Target: Darcynin, from Mesoterricola (possibly one domain of it): MKYMVVMTMKFSSAWLAMPREQRNRFNETRLGPILGRYQERVRLRFFDAEAFRADVSDFVLFEFEDPKDYYFLMEELRDTELFTQDWITVKDLFLGIEGGYREFEKEMQHE
Starting nanobody, the first baseline, with both chains numbered sequentially: QVQLQESGGGLVQAGGSLRLSCAASGSISSSNSMGWYRQAPGKQRELLASINSLEETDYADSVKDRFTISRDNAKNTVYLQINSLKPEDTAVYYCNSIKVLDHINIEAYWGQGTQVTVSS

This is the structural model for those sequences.
């Protein structure tokens, strides 16, 4: 069964004002290892949203089969400066199950 | 065009050792996070070891006593030393590179793999 989390977020002015070299170093040394460790278990897709909503700069889709993998990824991310220094703010989180009603109907059928 | 090329696989007796190499070309740089994975027939691909731009390493528990990842930034090459090989280590070994762009965007690259076969 496939799950999808939609996370909407806004990058803070502190992050945006940071020199590009400092942002690049954080991406390379902190995010890279974390995202790489989970890349086969949680698929991420990133979307720019600034042109469409004033209070959201980006959103990310997290696709996974085991909720434990998503949760552990989020715990590792939460320990980084993205969260401990408020470089991003999470606005909304949704969880959905792909085809959940279709699976329910299949299981209610008797052979 | 970004390419990763693995080499150093082959047939080896149980208890033996191999050194796998991953040569990177194109826009891949020492700033990328690099990793080694393997996939045995009928199994999912599993992460074995990773190394970041500061040469900080991480290992899967199943291999941490036997495998060592390293990098040579002058040659743009990552190595995996695999020791005390067992028949269950038989798999295709893949090199992977991750670059994280601004706004948590990921660019991931994979090599074509190198076969490691361990005979008993």
């Amino acid at each position: 069964m496939k799950y999808m989390v939609v996370m909407t977020m806004k990058f803070s002015s502190a992050w945006l004002a940071m020199p590009r070299e400092q942002r690049n170093r954080f991406n390379e040394t902190r995010l890279g290892p974390i995202l790489g460790r989970y890349q086969e278990r949680v698929r991420l897709r990133f979307f720019d949203a600034e042109a469409f909503r004033a209070d959201v700069s980006d959103f990310v889709l997290f696709e996974f089969e085991d909720p434990k993998d998503y949760y552990f990824l989020m715990e590792e991310l939460r320990d980084t400066e993205l969260f401990t220094q408020d470089w991003i703010t999470v606005k909304d989180l949704f969880l959905g199950i792909e085809g959940g009603y279709r699976e329910f109907e299949k299981e209610m059928q008797h052979e | 065009q970004v390419q990763l090329q693995e080499s150093g696989g082959g047939l080896v007796q149980a208890g033996g050792s191999l050194r796998l190499s991953c040569a990177a070309s194109g826009s891949i740089s020492s700033s990328n996070s690099m990793g080694w994975y393997r996939q045995a027939p009928g199994k999912q691909r599993e992460l074995l070891a990773s190394i970041n731009s500061l040469e900080e390493t991480d290992y899967a528990d199943s291999v941490k006593d036997r495998f060592t990842i390293s990098r040579d930034n002058a040659k743009n090459t990552v190595y995996l030393q695999i020791n005390s090989l067992k028949p269950e280590d038989t798999a295709v070994y893949y090199c992977n590179s991750i670059k994280v762009l601004d706004h948590i965007n990921i660019e991931a690259y994979w090599g074509q793999g190198t076969q490691v076969t361990v005979s008993s």

The structures and binding effects described here, however plausible, are all computed, and none has been measured.

## Variant 1: Asp102, Ile104, Asn105 and Ile106

In the variant with glutamate in place of Asp102, valine in place of Ile104, histidine in place of Asn105 and proline in place of Ile106, the interaction with the target is predicted to be weakened. All four sit in CDR3. In the baseline, Asp102 forms salt bridges with the target's Arg20 and Arg23, while Ile104 and Ile106 lie against hydrophobic residues including Phe46. The model places none of the new side chains reliably, so the loss cannot be assigned to any one mutation. The baseline stays.

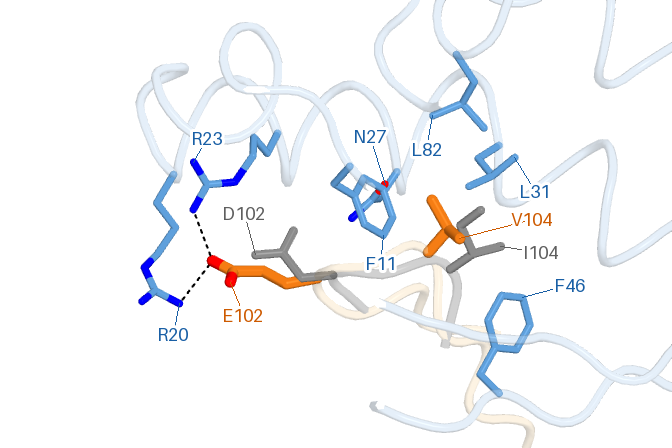
Valine in place of Ile104 and glutamate in place of Asp102, near target residues Phe11, Arg20, Arg23 and Phe46; the old side chains are gray, the new ones orange and the target's residues blue. Here and below, any dashes link polar atoms that lie close in one sampled model; the discussion ignores those that don't recur across predictions.

## Variant 2: Ile98

Here threonine in place of Ile98, in CDR3, is examined. Binding to the target is predicted to be diminished by it. Ile98 rests against the target's Gly36 and Gln39, and Thr98 has no dependable position there. Threonine is smaller and more polar, which probably costs hydrophobic contact. Ile98 is kept.

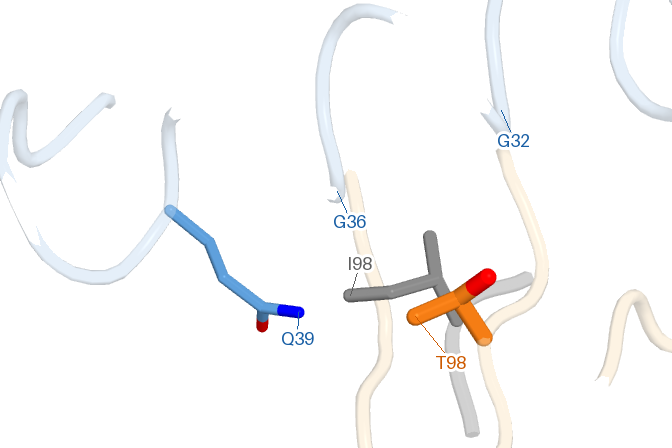
Threonine in place of Ile98, with target residues Gly32, Gly36 and Gln39.

## Variant 3: Ser31

Carrying asparagine in place of Ser31, in CDR1, the complex is predicted to be about as stable as the baseline. Both side chains lie against the target's Glu28, and the binder's Arg45 gains some contact with Glu40 beside its existing salt bridge. One small polar residue replaces another, which likely explains why so little changes. Ser31 stays in the baseline.

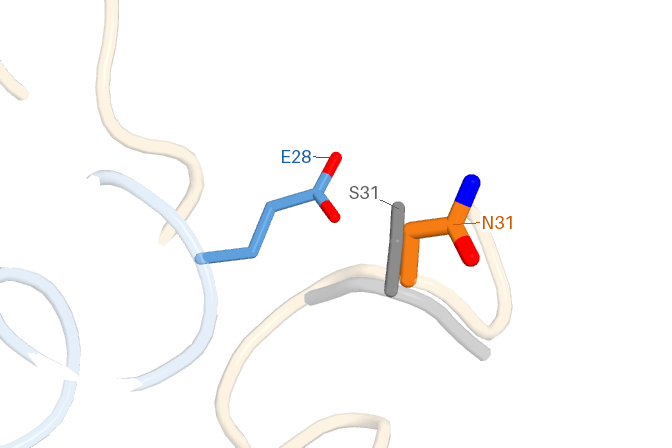
Asparagine in place of Ser31, beside the target's Glu28.

## Variant 4: Asn52, Ile98, His103 and Ala108

In the variant with glutamine in place of Asn52 (CDR2), and leucine in place of Ile98, methionine in place of His103 and proline in place of Ala108 (all CDR3), the interaction is predicted to be greatly weakened. Asn52 hydrogen-bonds to the backbone of the target's Thr29, and His103 contacts Phe11 and hydrogen-bonds to Asp58. Methionine cannot replace that hydrogen bond, a possible part of the loss, but no new side chain is placed with confidence and the four effects cannot be separated. None is carried forward.

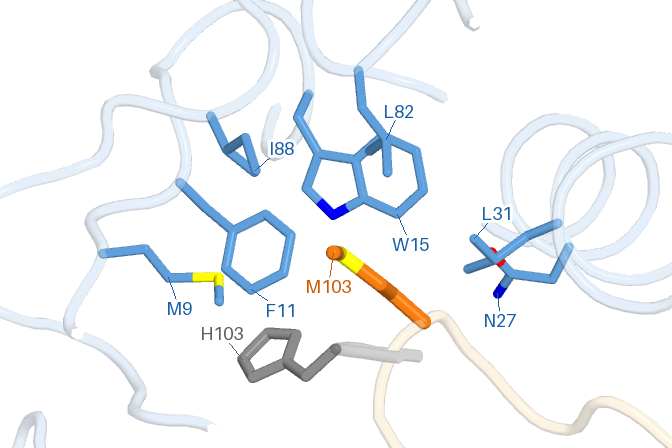
Methionine in place of His103, among target residues Met9, Phe11, Trp15 and Leu82.

## Variant 5: Asn105

Here glutamate in place of Asn105, in CDR3, is examined. Binding is predicted to be enhanced by it. Asn105 lies against the target's Phe46, and Glu105 does the same, so the listed contacts do not explain the gain. Glu105 joins the baseline.

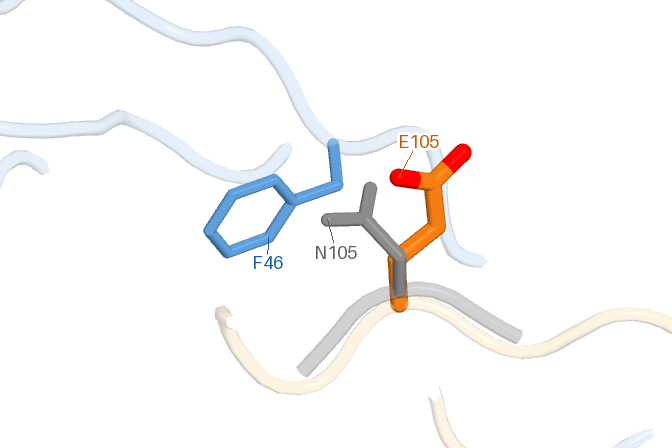
Glutamate in place of Asn105, beside the target's Phe46.

## Variant 6: Leu54, Asn96, Ile104 and Glu105

Carrying tryptophan in place of Leu54 (CDR2), and glutamate in place of Asn96, proline in place of Ile104 and leucine in place of Glu105 (all CDR3), the complex is predicted to be far less stable than the baseline. Before the change, Leu54 touches the target's Thr29, Asn96 hydrogen-bonds to Gln39, Ile104 sits against Met9 and Phe46, and Glu105 sits against Phe46. None of the replacements settles into a trustworthy position. The mutations came together, so no single one can be blamed, and the baseline is unchanged.

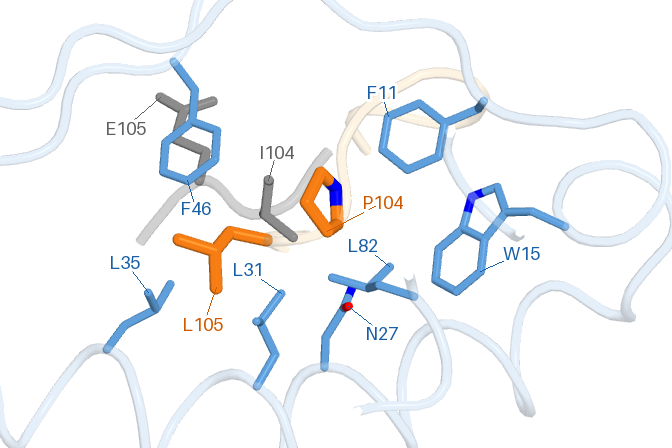
Proline in place of Ile104 and leucine in place of Glu105, near target residues Phe11, Trp15, Leu35 and Phe46.

## Variant 7: Ser31 and Leu54

In the variant with histidine in place of Ser31 (CDR1) and isoleucine in place of Leu54 (CDR2), the interaction is predicted to be strengthened. Ser31 only grazes the target's Glu28, whereas His31 lies against it and hydrogen-bonds to it. Ile54 keeps the contact with Thr29 that Leu54 had. A larger polar ring beside an acidic residue is a plausible source of the gain, though the two mutations were not tested apart. Both enter the baseline.

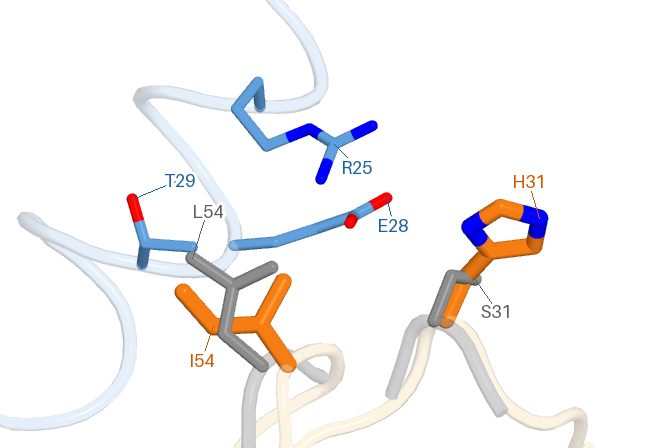
Isoleucine in place of Leu54 and histidine in place of Ser31, near target residues Arg25, Glu28 and Thr29.

## Variant 8: Ile54 and His103

Here threonine in place of Ile54 (CDR2) with glutamine in place of His103 (CDR3) is examined. Binding is predicted to be greatly diminished by the pair. Thr54 has only marginal contact with the target's Thr29, and Gln103 keeps Phe11 but loses Phe46. The likely cost is hydrophobic and aromatic surface, in unknown shares. Ile54 and His103 remain.

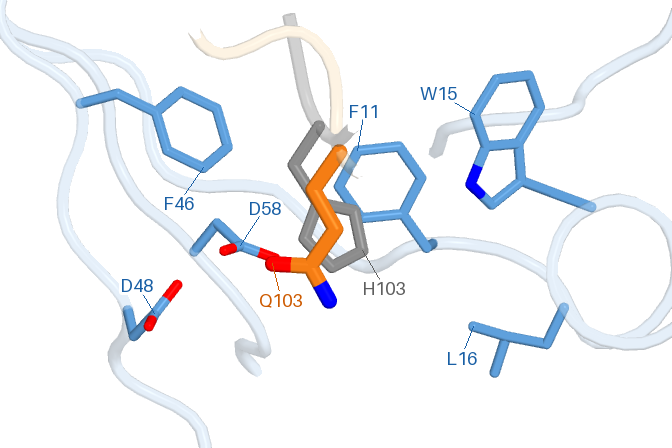
Glutamine in place of His103, near target residues Phe11, Phe46, Asp48 and Asp58.

## Variant 9: His103 and Ile104

Carrying tyrosine in place of His103 and threonine in place of Ile104, neighbors in CDR3, the complex is predicted to be far less stable than the baseline. His103 lies against the target's Phe11 and Phe46, and Ile104 against Phe46. Neither new side chain has a clear position. Threonine offers less hydrophobic surface than isoleucine, which may contribute, but the pair is not resolved. Neither mutation is kept.

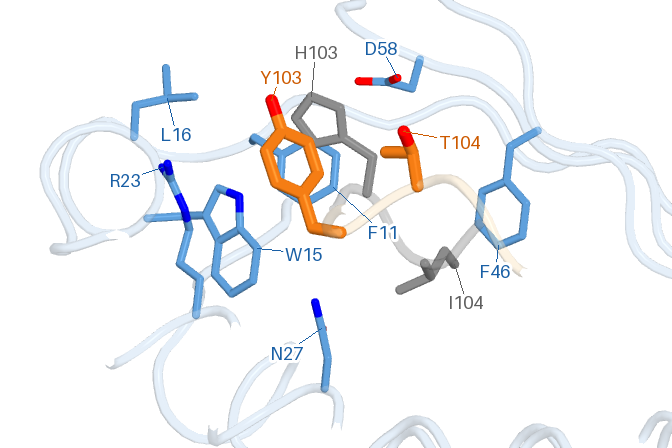
Tyrosine in place of His103 and threonine in place of Ile104, near target residues Phe11, Trp15, Phe46 and Asp58.

## Variant 10: Ile54 and Ile104

In the variant with tyrosine in place of both Ile54 (CDR2) and Ile104 (CDR3), the interaction is predicted to be greatly weakened. The isoleucines touch the target's Thr29 and Phe46 respectively; the tyrosines are not placed reliably at either site. Tyrosine is bulkier and may fit poorly, but which site matters more is unknown. Both isoleucines stay.

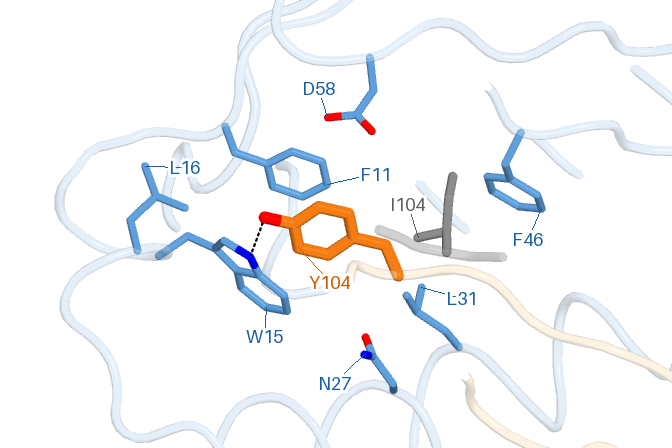
Tyrosine in place of Ile104, near target residues Phe11, Trp15, Leu31 and Phe46.

## Variant 11: Ile98 again

Here threonine in place of Ile98 is examined once more, now on the improved baseline. Binding is predicted to be greatly diminished by it. Thr98 loses the target's Gly36 and scarcely reaches Gln39. New contact between the binder's Tyr37 and Glu40 does not make up for this. As before, lost hydrophobic surface is the likely reason, and Ile98 is retained.

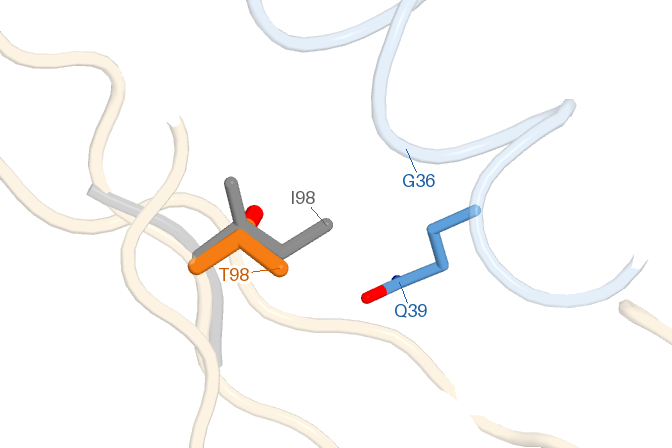
Threonine in place of Ile98, with target residues Gly36 and Gln39.

## Variant 12: Asn52, Ser53, Ile98 and Val100

Carrying tyrosine in place of Asn52 and arginine in place of Ser53 (CDR2), and serine in place of Ile98 and phenylalanine in place of Val100 (CDR3), the complex is predicted to be far less stable than the baseline. Ser53 hydrogen-bonds to the target's Glu28, and Val100 sits against Asn27, Leu31 and Leu35. No replacement has a confident position, and the contributions cannot be untangled. The baseline stands.

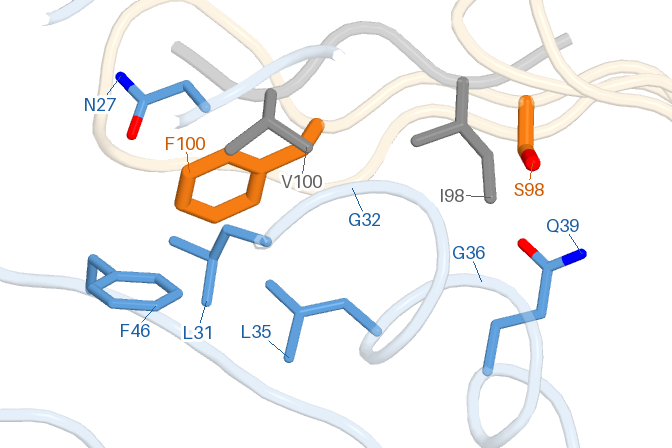
Phenylalanine in place of Val100 and serine in place of Ile98, near target residues Asn27, Leu31, Leu35 and Gln39.

## Variant 13: Leu101 and His103

In the variant with histidine in place of Leu101 and leucine in place of His103, both in CDR3, the interaction is predicted to be weakened. Residue 101 has slight contact with the target's Asn27 either way. Leu103 only skims Phe11 and Phe46, which His103 contacts firmly. Elsewhere, Asn52 gains a hydrogen bond to the backbone of Thr29 and Ile106 gains Phe46, while Val100 loses Asn27 and Glu105 loses Phe46. Losing the aromatic ring at 103 may matter, but the pair was not separated. Neither is adopted.

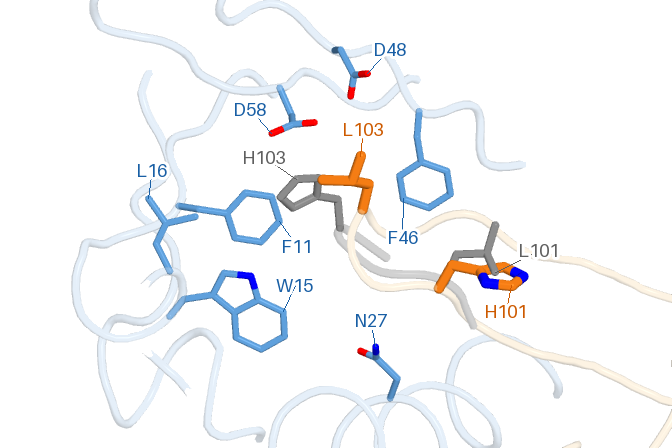
Leucine in place of His103 and histidine in place of Leu101, near target residues Phe11, Asn27, Phe46 and Asp58.

## Variant 14: Ser53

Here threonine in place of Ser53, in CDR2, is examined. Binding is predicted to be diminished by it. Ser53 hydrogen-bonds to the target's Glu28; Thr53 touches Glu28 without that bond, which probably accounts for some of the loss. His103 also loses Phe46, while Trp110 gains Gln39. Ser53 is kept.

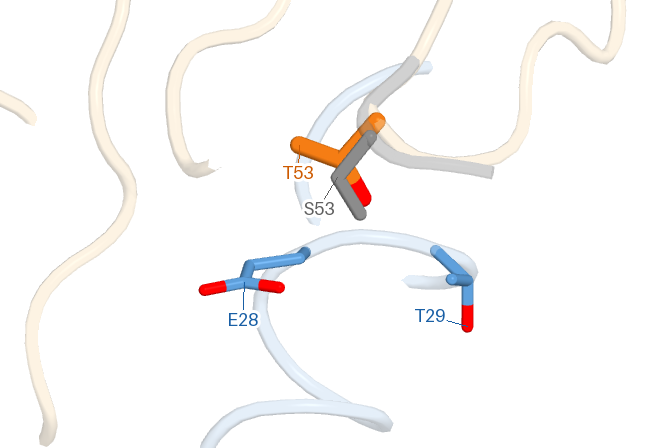
Threonine in place of Ser53, near target residues Glu28 and Thr29.

## Variant 15: Ile98 to leucine

Carrying leucine in place of Ile98, the complex is predicted to be more stable than the baseline. Leu98 moves from the target's Gly36 and Gln39 to Gly32. Around it, His31 gains a hydrogen bond to Glu21 and contact with Asn24, Asn52 gains Glu28, and Ile54 loses Thr29. The side chain remains hydrophobic, and the added polar contacts of His31 may help. Leu98 joins the baseline.

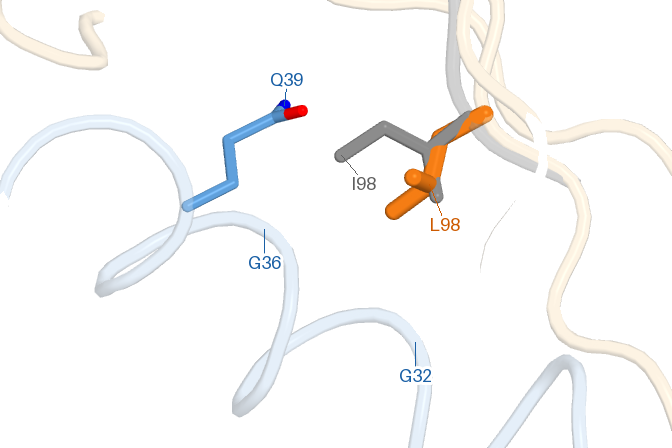
Leucine in place of Ile98, with target residues Gly32, Gly36 and Gln39.

## Variant 16: Lys99, Leu101, Asp102 and Ala108

In the variant with tyrosine in place of Lys99, asparagine in place of Leu101, proline in place of Asp102 and serine in place of Ala108, all in CDR3, the interaction is predicted to be strengthened. Lys99 has no steady contact, whereas Tyr99 lies against the target's Asn24 and hydrogen-bonds to it. Asp102 gives up its salt bridge with Arg23, but the backbone of Pro102 hydrogen-bonds to Trp15 and Arg23. The backbones of Asn101 and Val100 hydrogen-bond to Asn27, and Ser108 hydrogen-bonds to Gln39. Ile104 gains Phe11 and Trp15 but loses Met9; Val100 loses Leu31 and His103 loses its contact with Asp58. The new hydrogen bonds plausibly outweigh the lost charge pair, but no single mutation earns the credit. All four are carried forward.

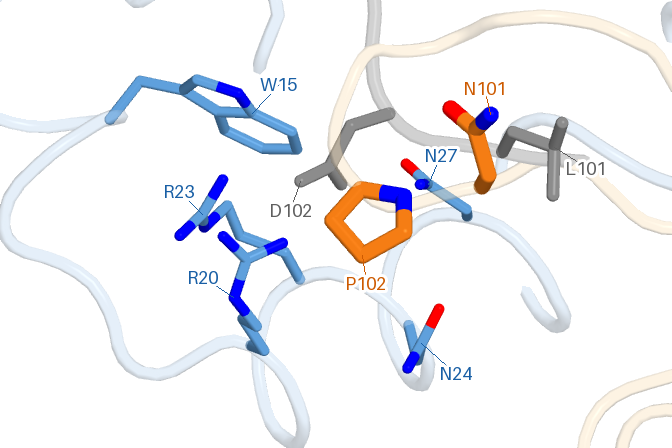
Proline in place of Asp102 and asparagine in place of Leu101, near target residues Trp15, Arg20, Arg23, Asn24 and Asn27.

## Final design

This last variant is the overall best, with binding predicted to be far stronger than that of the starting nanobody. It carries His31, Ile54, Leu98, Tyr99, Asn101, Pro102, Glu105 and Ser108.

Final nanobody: QVQLQESGGGLVQAGGSLRLSCAASGSISSHNSMGWYRQAPGKQRELLASINSIEETDYADSVKDRFTISRDNAKNTVYLQINSLKPEDTAVYYCNSLYVNPHIEIESYWGQGTQVTVSS

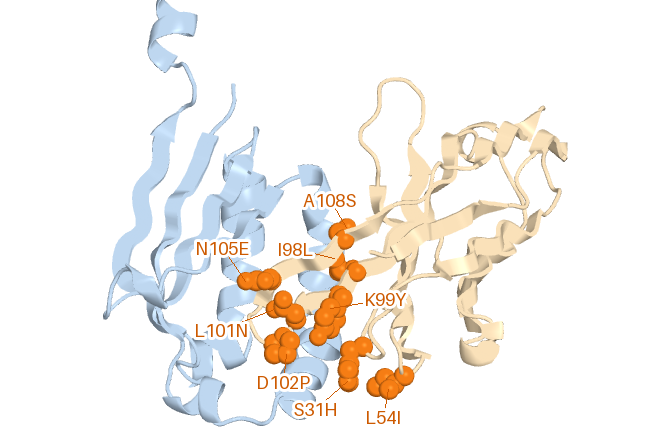
The whole final complex, with the target pale blue, the binder pale orange and the side chains that differ from the start shown as orange spheres.

## What this target wants from a binder

The predictions favor a hydrophobic CDR3 core. Position 98 needs an aliphatic side chain: leucine does best, and threonine alone loses twice. Isoleucine at 104 suits the pocket around the target's Phe11, Trp15, Leu31 and Leu82; valine, proline, threonine and tyrosine all appear in losing variants, though never alone. Val100 and Ile106 are also best left aliphatic, on thinner evidence.

His103 combines contact with Phe11 and a hydrogen bond to Asp58. Methionine, glutamine, tyrosine and leucine there all accompany losses, but always with other mutations. Glutamate at 105 beats asparagine on its own, for reasons the contacts leave open, since the target's Asp48 and Asp58 are also acidic.

Around the target's Glu21 and Glu28, polar side chains fit: histidine at 31, tested only alongside Ile54, and serine at 53, where even threonine costs binding. Near Asn24 and Asn27, hydrogen bonding from residues 99 to 102 seems useful, though those mutations were tested as a group. In the framework, Arg45 pairs with Glu40, and in CDR2 the binder's Asp58 pairs with Arg37; neither was varied, and keeping these charges is the cautious choice.

What to avoid, on these predictions, is polar replacement of the aliphatic residue at 98 and, more tentatively, any change to His103 or Ile104.